# A minibinder against a fungal choice-of-anchor D domain protein

The target was a choice-of-anchor D domain-containing protein from the fungus Collybiopsis luxurians FD-317 M1, possibly a single domain of it. The site considered here consisted mainly of strands and their adjoining loops.

Target sequence: MSAGNVSQLVVSNHGSFDASMWLIVGPGAAYALNPVIEAGNINVTFDLTTVRALNNGDQFTVRAVSGQGIQANNTTVLTFTRNSTDNARYSVTGIAVAPGISFQGIHPI

Starting binder, 66 residues: MNKYFDENGVLDFDKFQEDYLASGKLSPRKEKIVTKILFLHARNRGKGKFSDEDREEFERLKEELQ

On the target, the strands presented Trp22, Tyr31, Arg63 and Val65 among small residues such as Gly28 and Ala32, while the loops supplied Leu33, Asn34, Val36 and Arg52. Every structure and outcome described here was computed, and none rests on a measured affinity.

Each mutant was compared with its parent, the best design up to that point. The first parent was the starting binder, which could not be placed on the target with confidence.

## The binder's helices and flanking loops

The first mutant changed Gly24 to Leu in a loop and Phe39 to Tyr in helix 2, and predicted binding was reduced. One substitution restricted a flexible backbone and the other added a hydroxyl to a nonpolar ring. Neither design had a reliable bound position, so contacts could not explain the result.

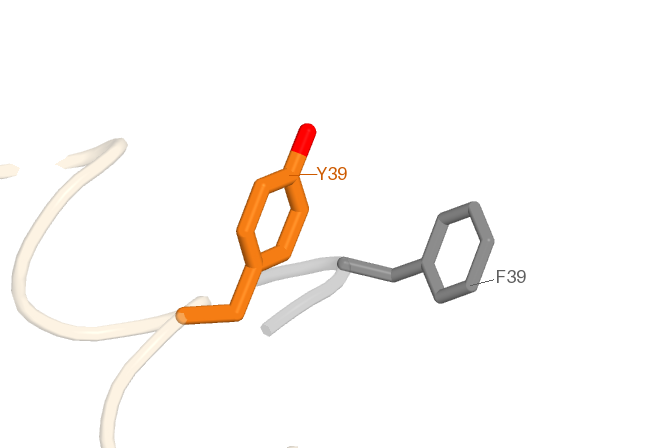
Phe39 to Tyr, with the parent laid onto the mutant's pose; old side chains are gray, new ones orange and target residues blue, though none is near enough to appear here. Each close-up shows one of several predicted models, with close polar atoms joined by dashes; the text goes by what most predictions agree on, which may be fewer bonds.

Ala22 to Met in helix 1, Leu38 to Ser in helix 2 and Arg45 to Tyr in a loop were together computed to be unfavorable. The set redistributed hydrophobic bulk and removed a positive charge, but the binder's placement stayed uncertain.

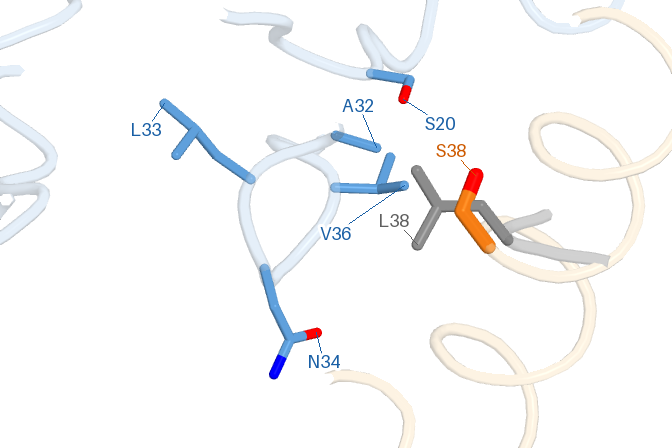
Leu38 to Ser, with target Ser20, Leu33, Asn34 and Val36.

With Asp14 to Leu in helix 1 and Thr35 to Phe in helix 2, predicted binding was reduced. Exchanging two polar side chains for larger hydrophobic ones did not produce a well-defined complex.

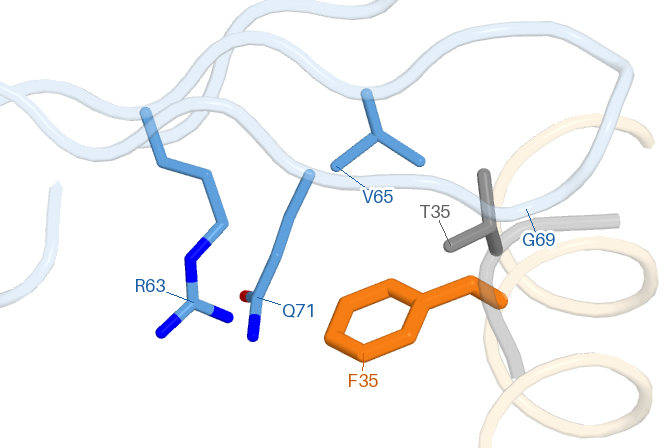
Thr35 to Phe near target Arg63, Val65 and Gln71, with the parent laid onto the mutant's pose.

The adjacent helix 2 substitutions Leu38 to Tyr and Phe39 to Leu were computed to be unfavorable. They effectively moved an aromatic ring one position back along the helix. There were again no dependable contacts to interpret, and the starting binder remained the parent.

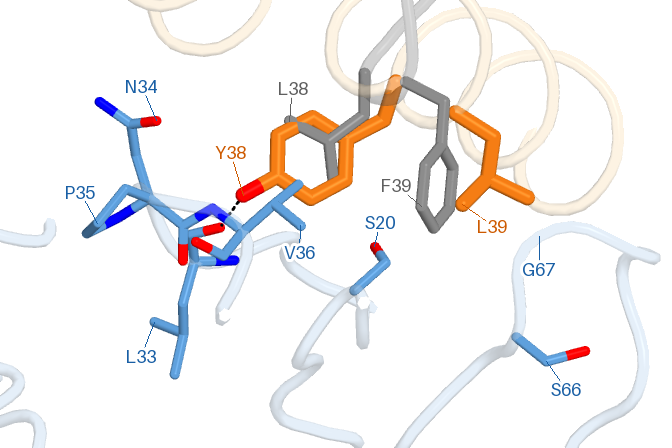
Leu38 to Tyr and Phe39 to Leu, with target Ser20, Leu33, Val36 and Ser66.

Gln17 to Asn in helix 1, Thr35 to Val in helix 2 and Phe50 to Trp in a loop improved predicted binding. The binder now had a defined position, with its Val35 against target Trp22 and Val65. Valine resembles threonine in shape but has a methyl in place of the hydroxyl, which plausibly suited this nonpolar patch. Binder Asn17 and Trp50 made no consistent contact with the target, although indirect contributions could not be excluded. All three substitutions were carried forward.

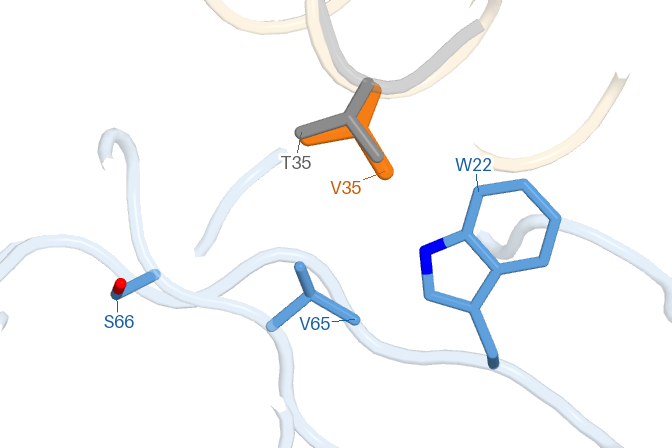
Thr35 to Val, with target Trp22, Val65 and Ser66.

## The strand surface around target Tyr31

Tyr20 to Gln and Leu21 to Ala, both in helix 1, greatly improved predicted binding. Neither old side chain had engaged the target consistently, whereas both new ones lay against target Tyr31. The binder shifted, so that its Phe13 met target Ala32 and Leu33 and its Asp14 formed a hydrogen bond to the backbone of target Arg52. In exchange, binder Lys25 lost its packing against target Ala29 and Tyr31, and binder Leu26 left target Trp22.

Trimming two bulky side chains may have let the helix settle around the target's tyrosine ring, though their separate roles were unresolved. This mutant became the parent.

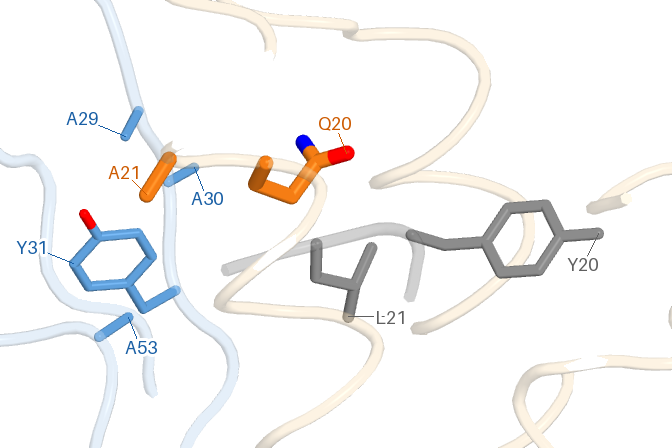
Tyr20 to Gln and Leu21 to Ala near target Ala30, Tyr31 and Ala53, with the parent laid onto the mutant's pose.

Asn17 to Leu in helix 1, paired with Glu31 to Gln in helix 2, was computed to be strongly unfavorable. In the parent, Asn17 now rested against target Tyr31 and hydrogen-bonded to the backbone of target Ala32. Binder Glu31 lay against target Trp22 and formed a salt bridge with target Arg63. A leucine side chain cannot hydrogen-bond and glutamine has no charge, so either loss might explain why the mutant could not be placed reliably.

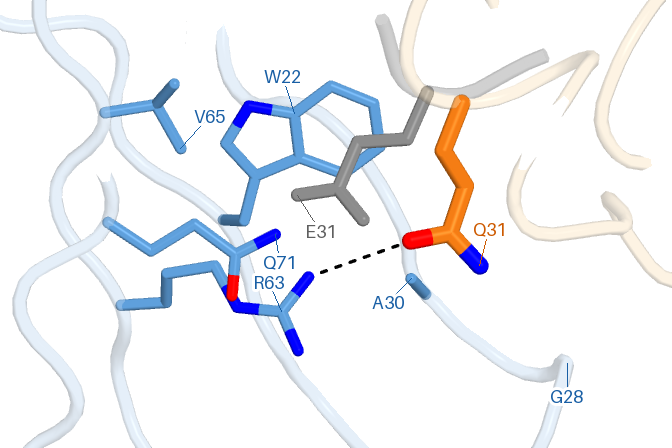
Glu31 to Gln, with target Trp22, Ala30, Arg63 and Val65.

Changing Phe13 to Gln in helix 1 and Leu26 to Val in the loop between helices 1 and 2 reduced predicted binding. The phenyl ring had covered target Ala32, Leu33 and Asn34, but glutamine reached only Asn34. Valine kept contact with target Gly28 and Ala29 while losing target Ala30 and a backbone-to-backbone hydrogen bond with Gly28. Binder Glu31 also lost its packing against target Arg63. A new contact between binder Ala42 and target Val36 apparently did not compensate.

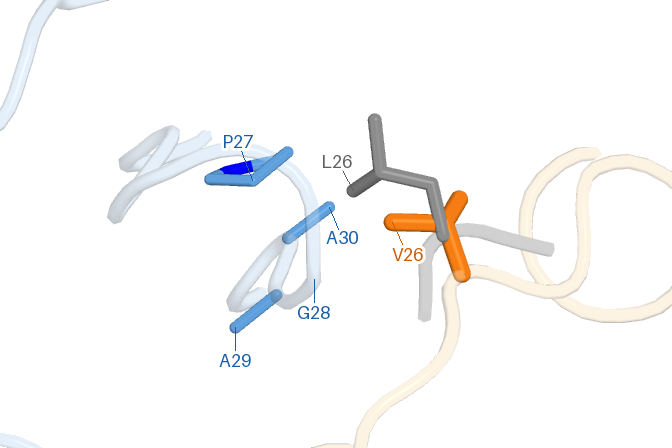
Leu26 to Val, with target Pro27, Gly28, Ala29 and Ala30.

## Target Arg52 and its surroundings

When Asp14 to Glu was combined with the reversion Gln20 to Tyr, both in helix 1, predicted binding was sharply reduced. Binder Asp14 had engaged target Arg52 through packing, a salt bridge and a hydrogen bond to its backbone, while binder Gln20 had adjoined target Tyr31. The mutant had no trustworthy bound arrangement. Glutamate's extra methylene may have spoiled the geometry despite preserving the charge, or the restored ring may have crowded target Tyr31.

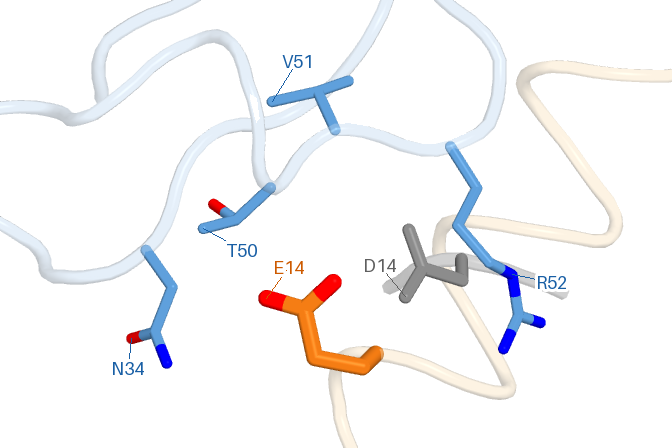
Asp14 to Glu near target Thr50, Val51 and Arg52, with the mutant laid onto the parent's pose.

Asp14 to Ser and Glu18 to Met in helix 1, with Lys25 to Gly in the following loop, were computed to be highly unfavorable. Both acidic residues had formed salt bridges with target Arg52. Serine only grazed that arginine, and methionine preserved the packing against target Arg52 and Ala53 without the charge. Glycine lost the backbone hydrogen bond from binder position 25 to target Gly28, perhaps because the loop was looser. Removing both salt bridges probably contributed, but was not tested alone.

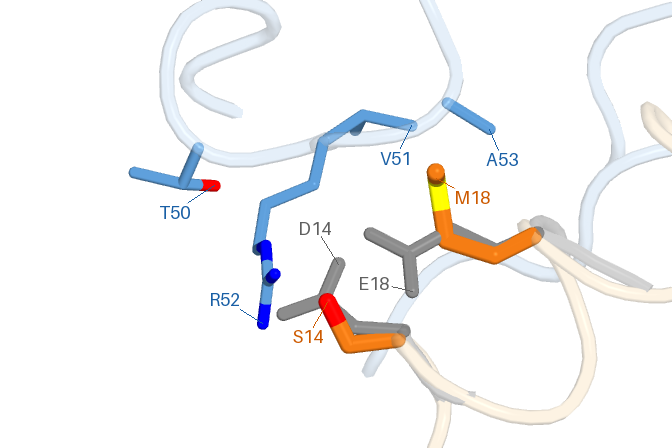
Asp14 to Ser and Glu18 to Met, with target Val51, Arg52 and Ala53.

Asp14 to Glu in helix 1, this time with the reversion Val35 to Thr in helix 2, greatly reduced predicted binding. Glutamate contacted target Val51 and Arg52 and kept the hydrogen bond to the arginine's backbone, but the salt bridge was gone. Threonine merely brushed target Trp22, Val65 and two nearby serines, consistent with a hydroxyl being poorly suited to that patch.

Elsewhere, binder Phe13 lost target Ala32 and Leu33, and binder Glu31 lost its packing against target Arg63, while binder Ala42 gained target Val36. Two seemingly conservative substitutions had thus disturbed much of the modelled interface.

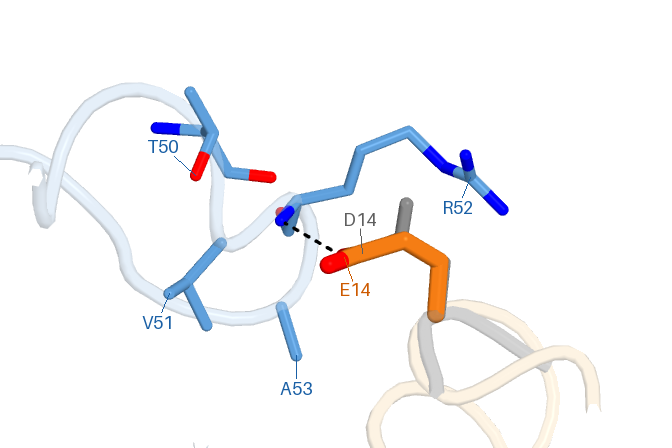
Asp14 to Glu, with target Thr50, Val51, Arg52 and Ala53.

## The patch at target Trp22 and Arg63

A mutant carrying Asn17 to Gln in helix 1 and Glu31 to Phe in helix 2 was computed to be strongly unfavorable. Its position on the target was uncertain, so only the parent's contacts offered clues. Glutamine kept the amide but may have been too long for the hydrogen bond to target Ala32. Phenylalanine could in principle lie against target Trp22, but could not form the salt bridge with target Arg63.

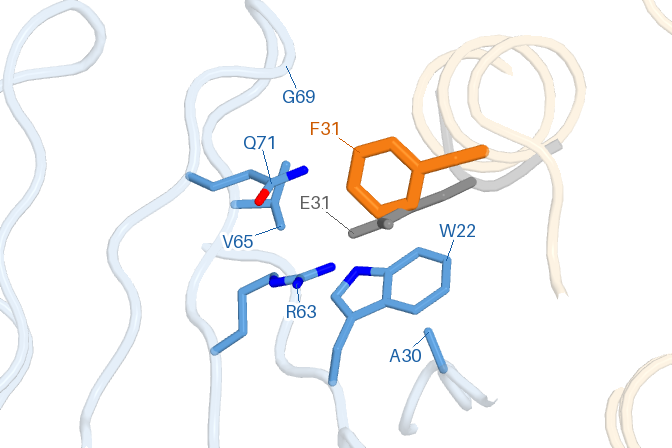
Glu31 to Phe, with target Trp22, Arg63, Val65 and Gln71.

With Phe13 to Asn in helix 1, Leu26 to Phe in the loop and Glu31 to Leu in helix 2, predicted binding was much reduced. Asparagine retained target Ala32 and hydrogen-bonded to target Asn34, but lost target Leu33. Binder Phe26 touched target Gly28 and Ala30, giving up target Ala29 and the backbone hydrogen bond. Binder Leu31 kept target Trp22 but not Arg63. Although binder Ala42 gained target Val36, nonpolar contact seemed a poor replacement for the lost salt bridge and backbone pairing.

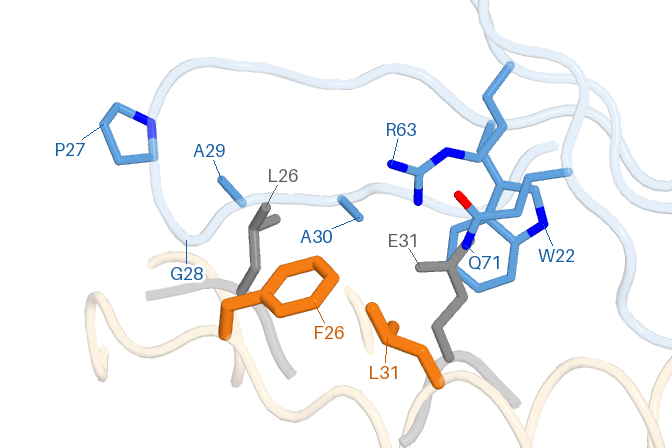
Leu26 to Phe and Glu31 to Leu, with target Trp22, Gly28, Ala30 and Arg63.

Ala21 to Leu in helix 1 and Glu31 to Gln in helix 2 were computed to be very unfavorable together. Alanine had fitted against target Tyr31, whereas the larger leucine only skimmed it and target Ala53. Glutamine lay against target Trp22 and Ala30, and a hydrogen bond replaced the salt bridge to target Arg63. Binder Leu26 moved its packing from target Gly28 to Trp22, and binder Phe13 and Phe16 lost target Leu33 and Trp22, respectively. This resembled a partial reversal of the earlier shift, possibly driven by the bulk at position 21, though the lost charge may also have mattered.

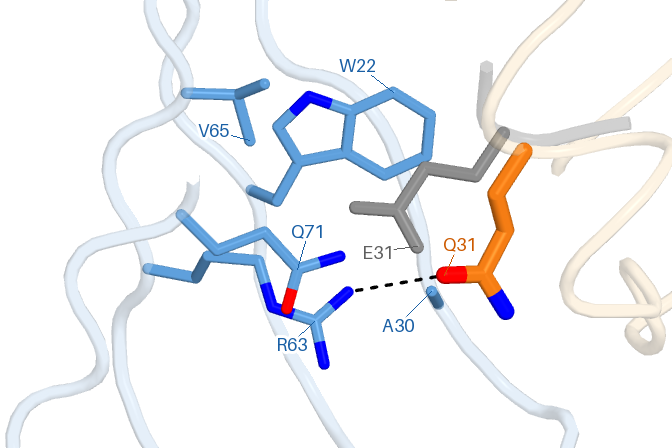
Glu31 to Gln, with target Trp22, Ala30, Arg63 and Gln71.

## Binder helix 1 and the preceding loop

Asn17 to Lys and Ala21 to His, about one turn apart in helix 1, sharply reduced predicted binding. Both parent residues had adjoined target Tyr31, with the asparagine also bonded to the backbone of target Ala32. No reliable complex emerged for the mutant, perhaps because there was too little room for larger side chains where helix met strand.

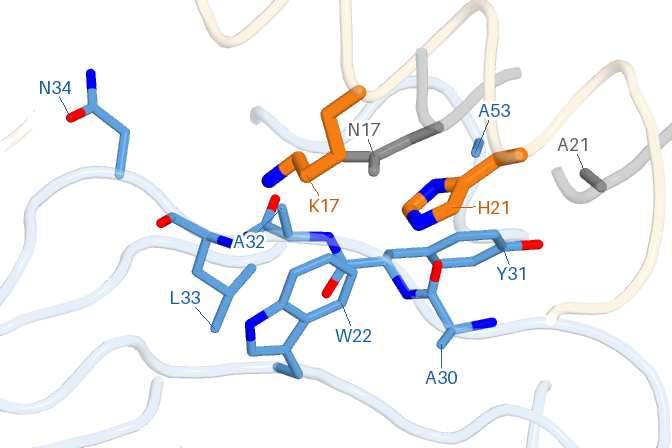
Asn17 to Lys and Ala21 to His near target Tyr31, Ala32 and Ala53, with the mutant laid onto the parent's pose.

Gly9 to Asp and Leu11 to Phe, in the loop before helix 1, were computed to be favorable. Neither position had a persistent contact with the target before or after, so contacts did not explain the gain. An effect on the binder's own conformation was conceivable but unproven. Both substitutions passed into the new parent.

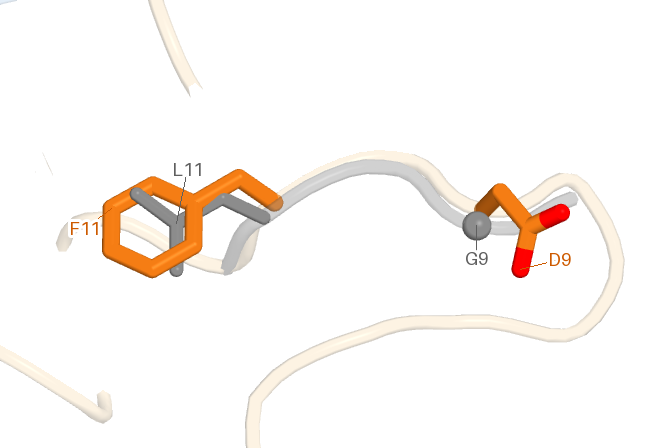
Gly9 to Asp and Leu11 to Phe, with no target residue near enough to be drawn.

The helix 1 combination of Phe13 to Asn, Asn17 to Tyr and Glu18 to Tyr greatly reduced predicted binding. It removed the ring that had covered target Ala32 through Asn34, the amide bonded to target Ala32 and a carboxylate paired with target Arg52. The binder's placement became uncertain, and any of these losses, or the bulk of two tyrosines, could have been responsible.

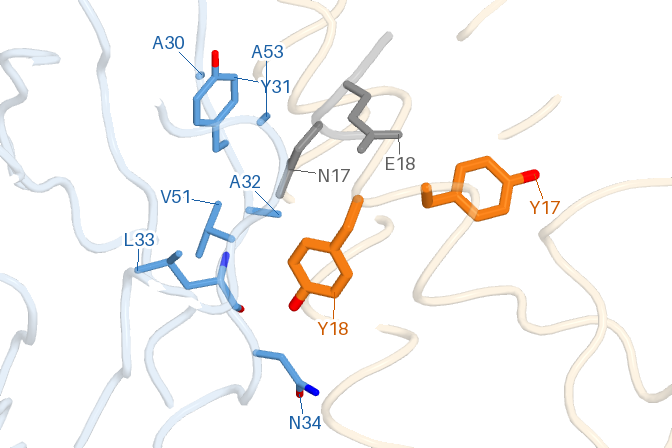
Asn17 to Tyr and Glu18 to Tyr near target Tyr31, Ala32 and Ala53, with the mutant laid onto the parent's pose.

## The interface as a whole

The best design carried Gly9 to Asp, Leu11 to Phe, Gln17 to Asn, Tyr20 to Gln, Leu21 to Ala, Thr35 to Val and Phe50 to Trp. Its predicted binding was greatly improved over the start, and its interface was modelled with confidence.

Final binder: MNKYFDENDVFDFDKFNEDQAASGKLSPRKEKIVVKILFLHARNRGKGKWSDEDREEFERLKEELQ

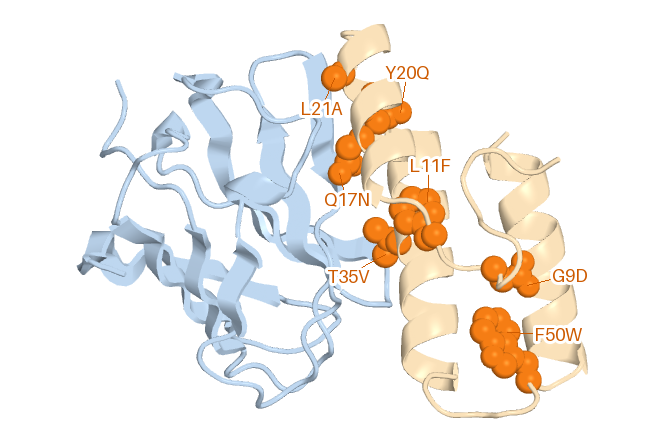
The final complex, with the target pale blue, the binder pale orange and side chains that differ from the start as orange spheres.

Because substitutions were always made in groups, the preferences at single positions remained inferences. On binder helix 1, the predictions favored an aromatic Phe13 over target Ala32 to Asn34, and acidic Asp14 and Glu18 beside target Arg52. Around target Tyr31 they favored Gln20, a small Ala21 and the short amide of Asn17, which also bonded to the target backbone.

In the connecting loop, the predictions favored Lys25 and Leu26, whose backbones paired with target Gly28. On helix 2 they favored a charged Glu31 for target Arg63 and a compact, nonpolar Val35 for target Trp22 and Val65, with binder Phe16 and Val34 also covering the tryptophan. At the far end of the final interface, binder Phe39 and Ala42 met the surface around target Val36, and binder Arg45 formed a salt bridge with target Glu38, although none of these three was varied once the complex was defined.

The predictions disfavored combinations that enlarged binder positions 17, 20 or 21, lengthened or neutralized Asp14, removed the charge of Glu18 or Glu31, replaced Lys25 or Leu26, or put polar side chains at positions 13 or 35.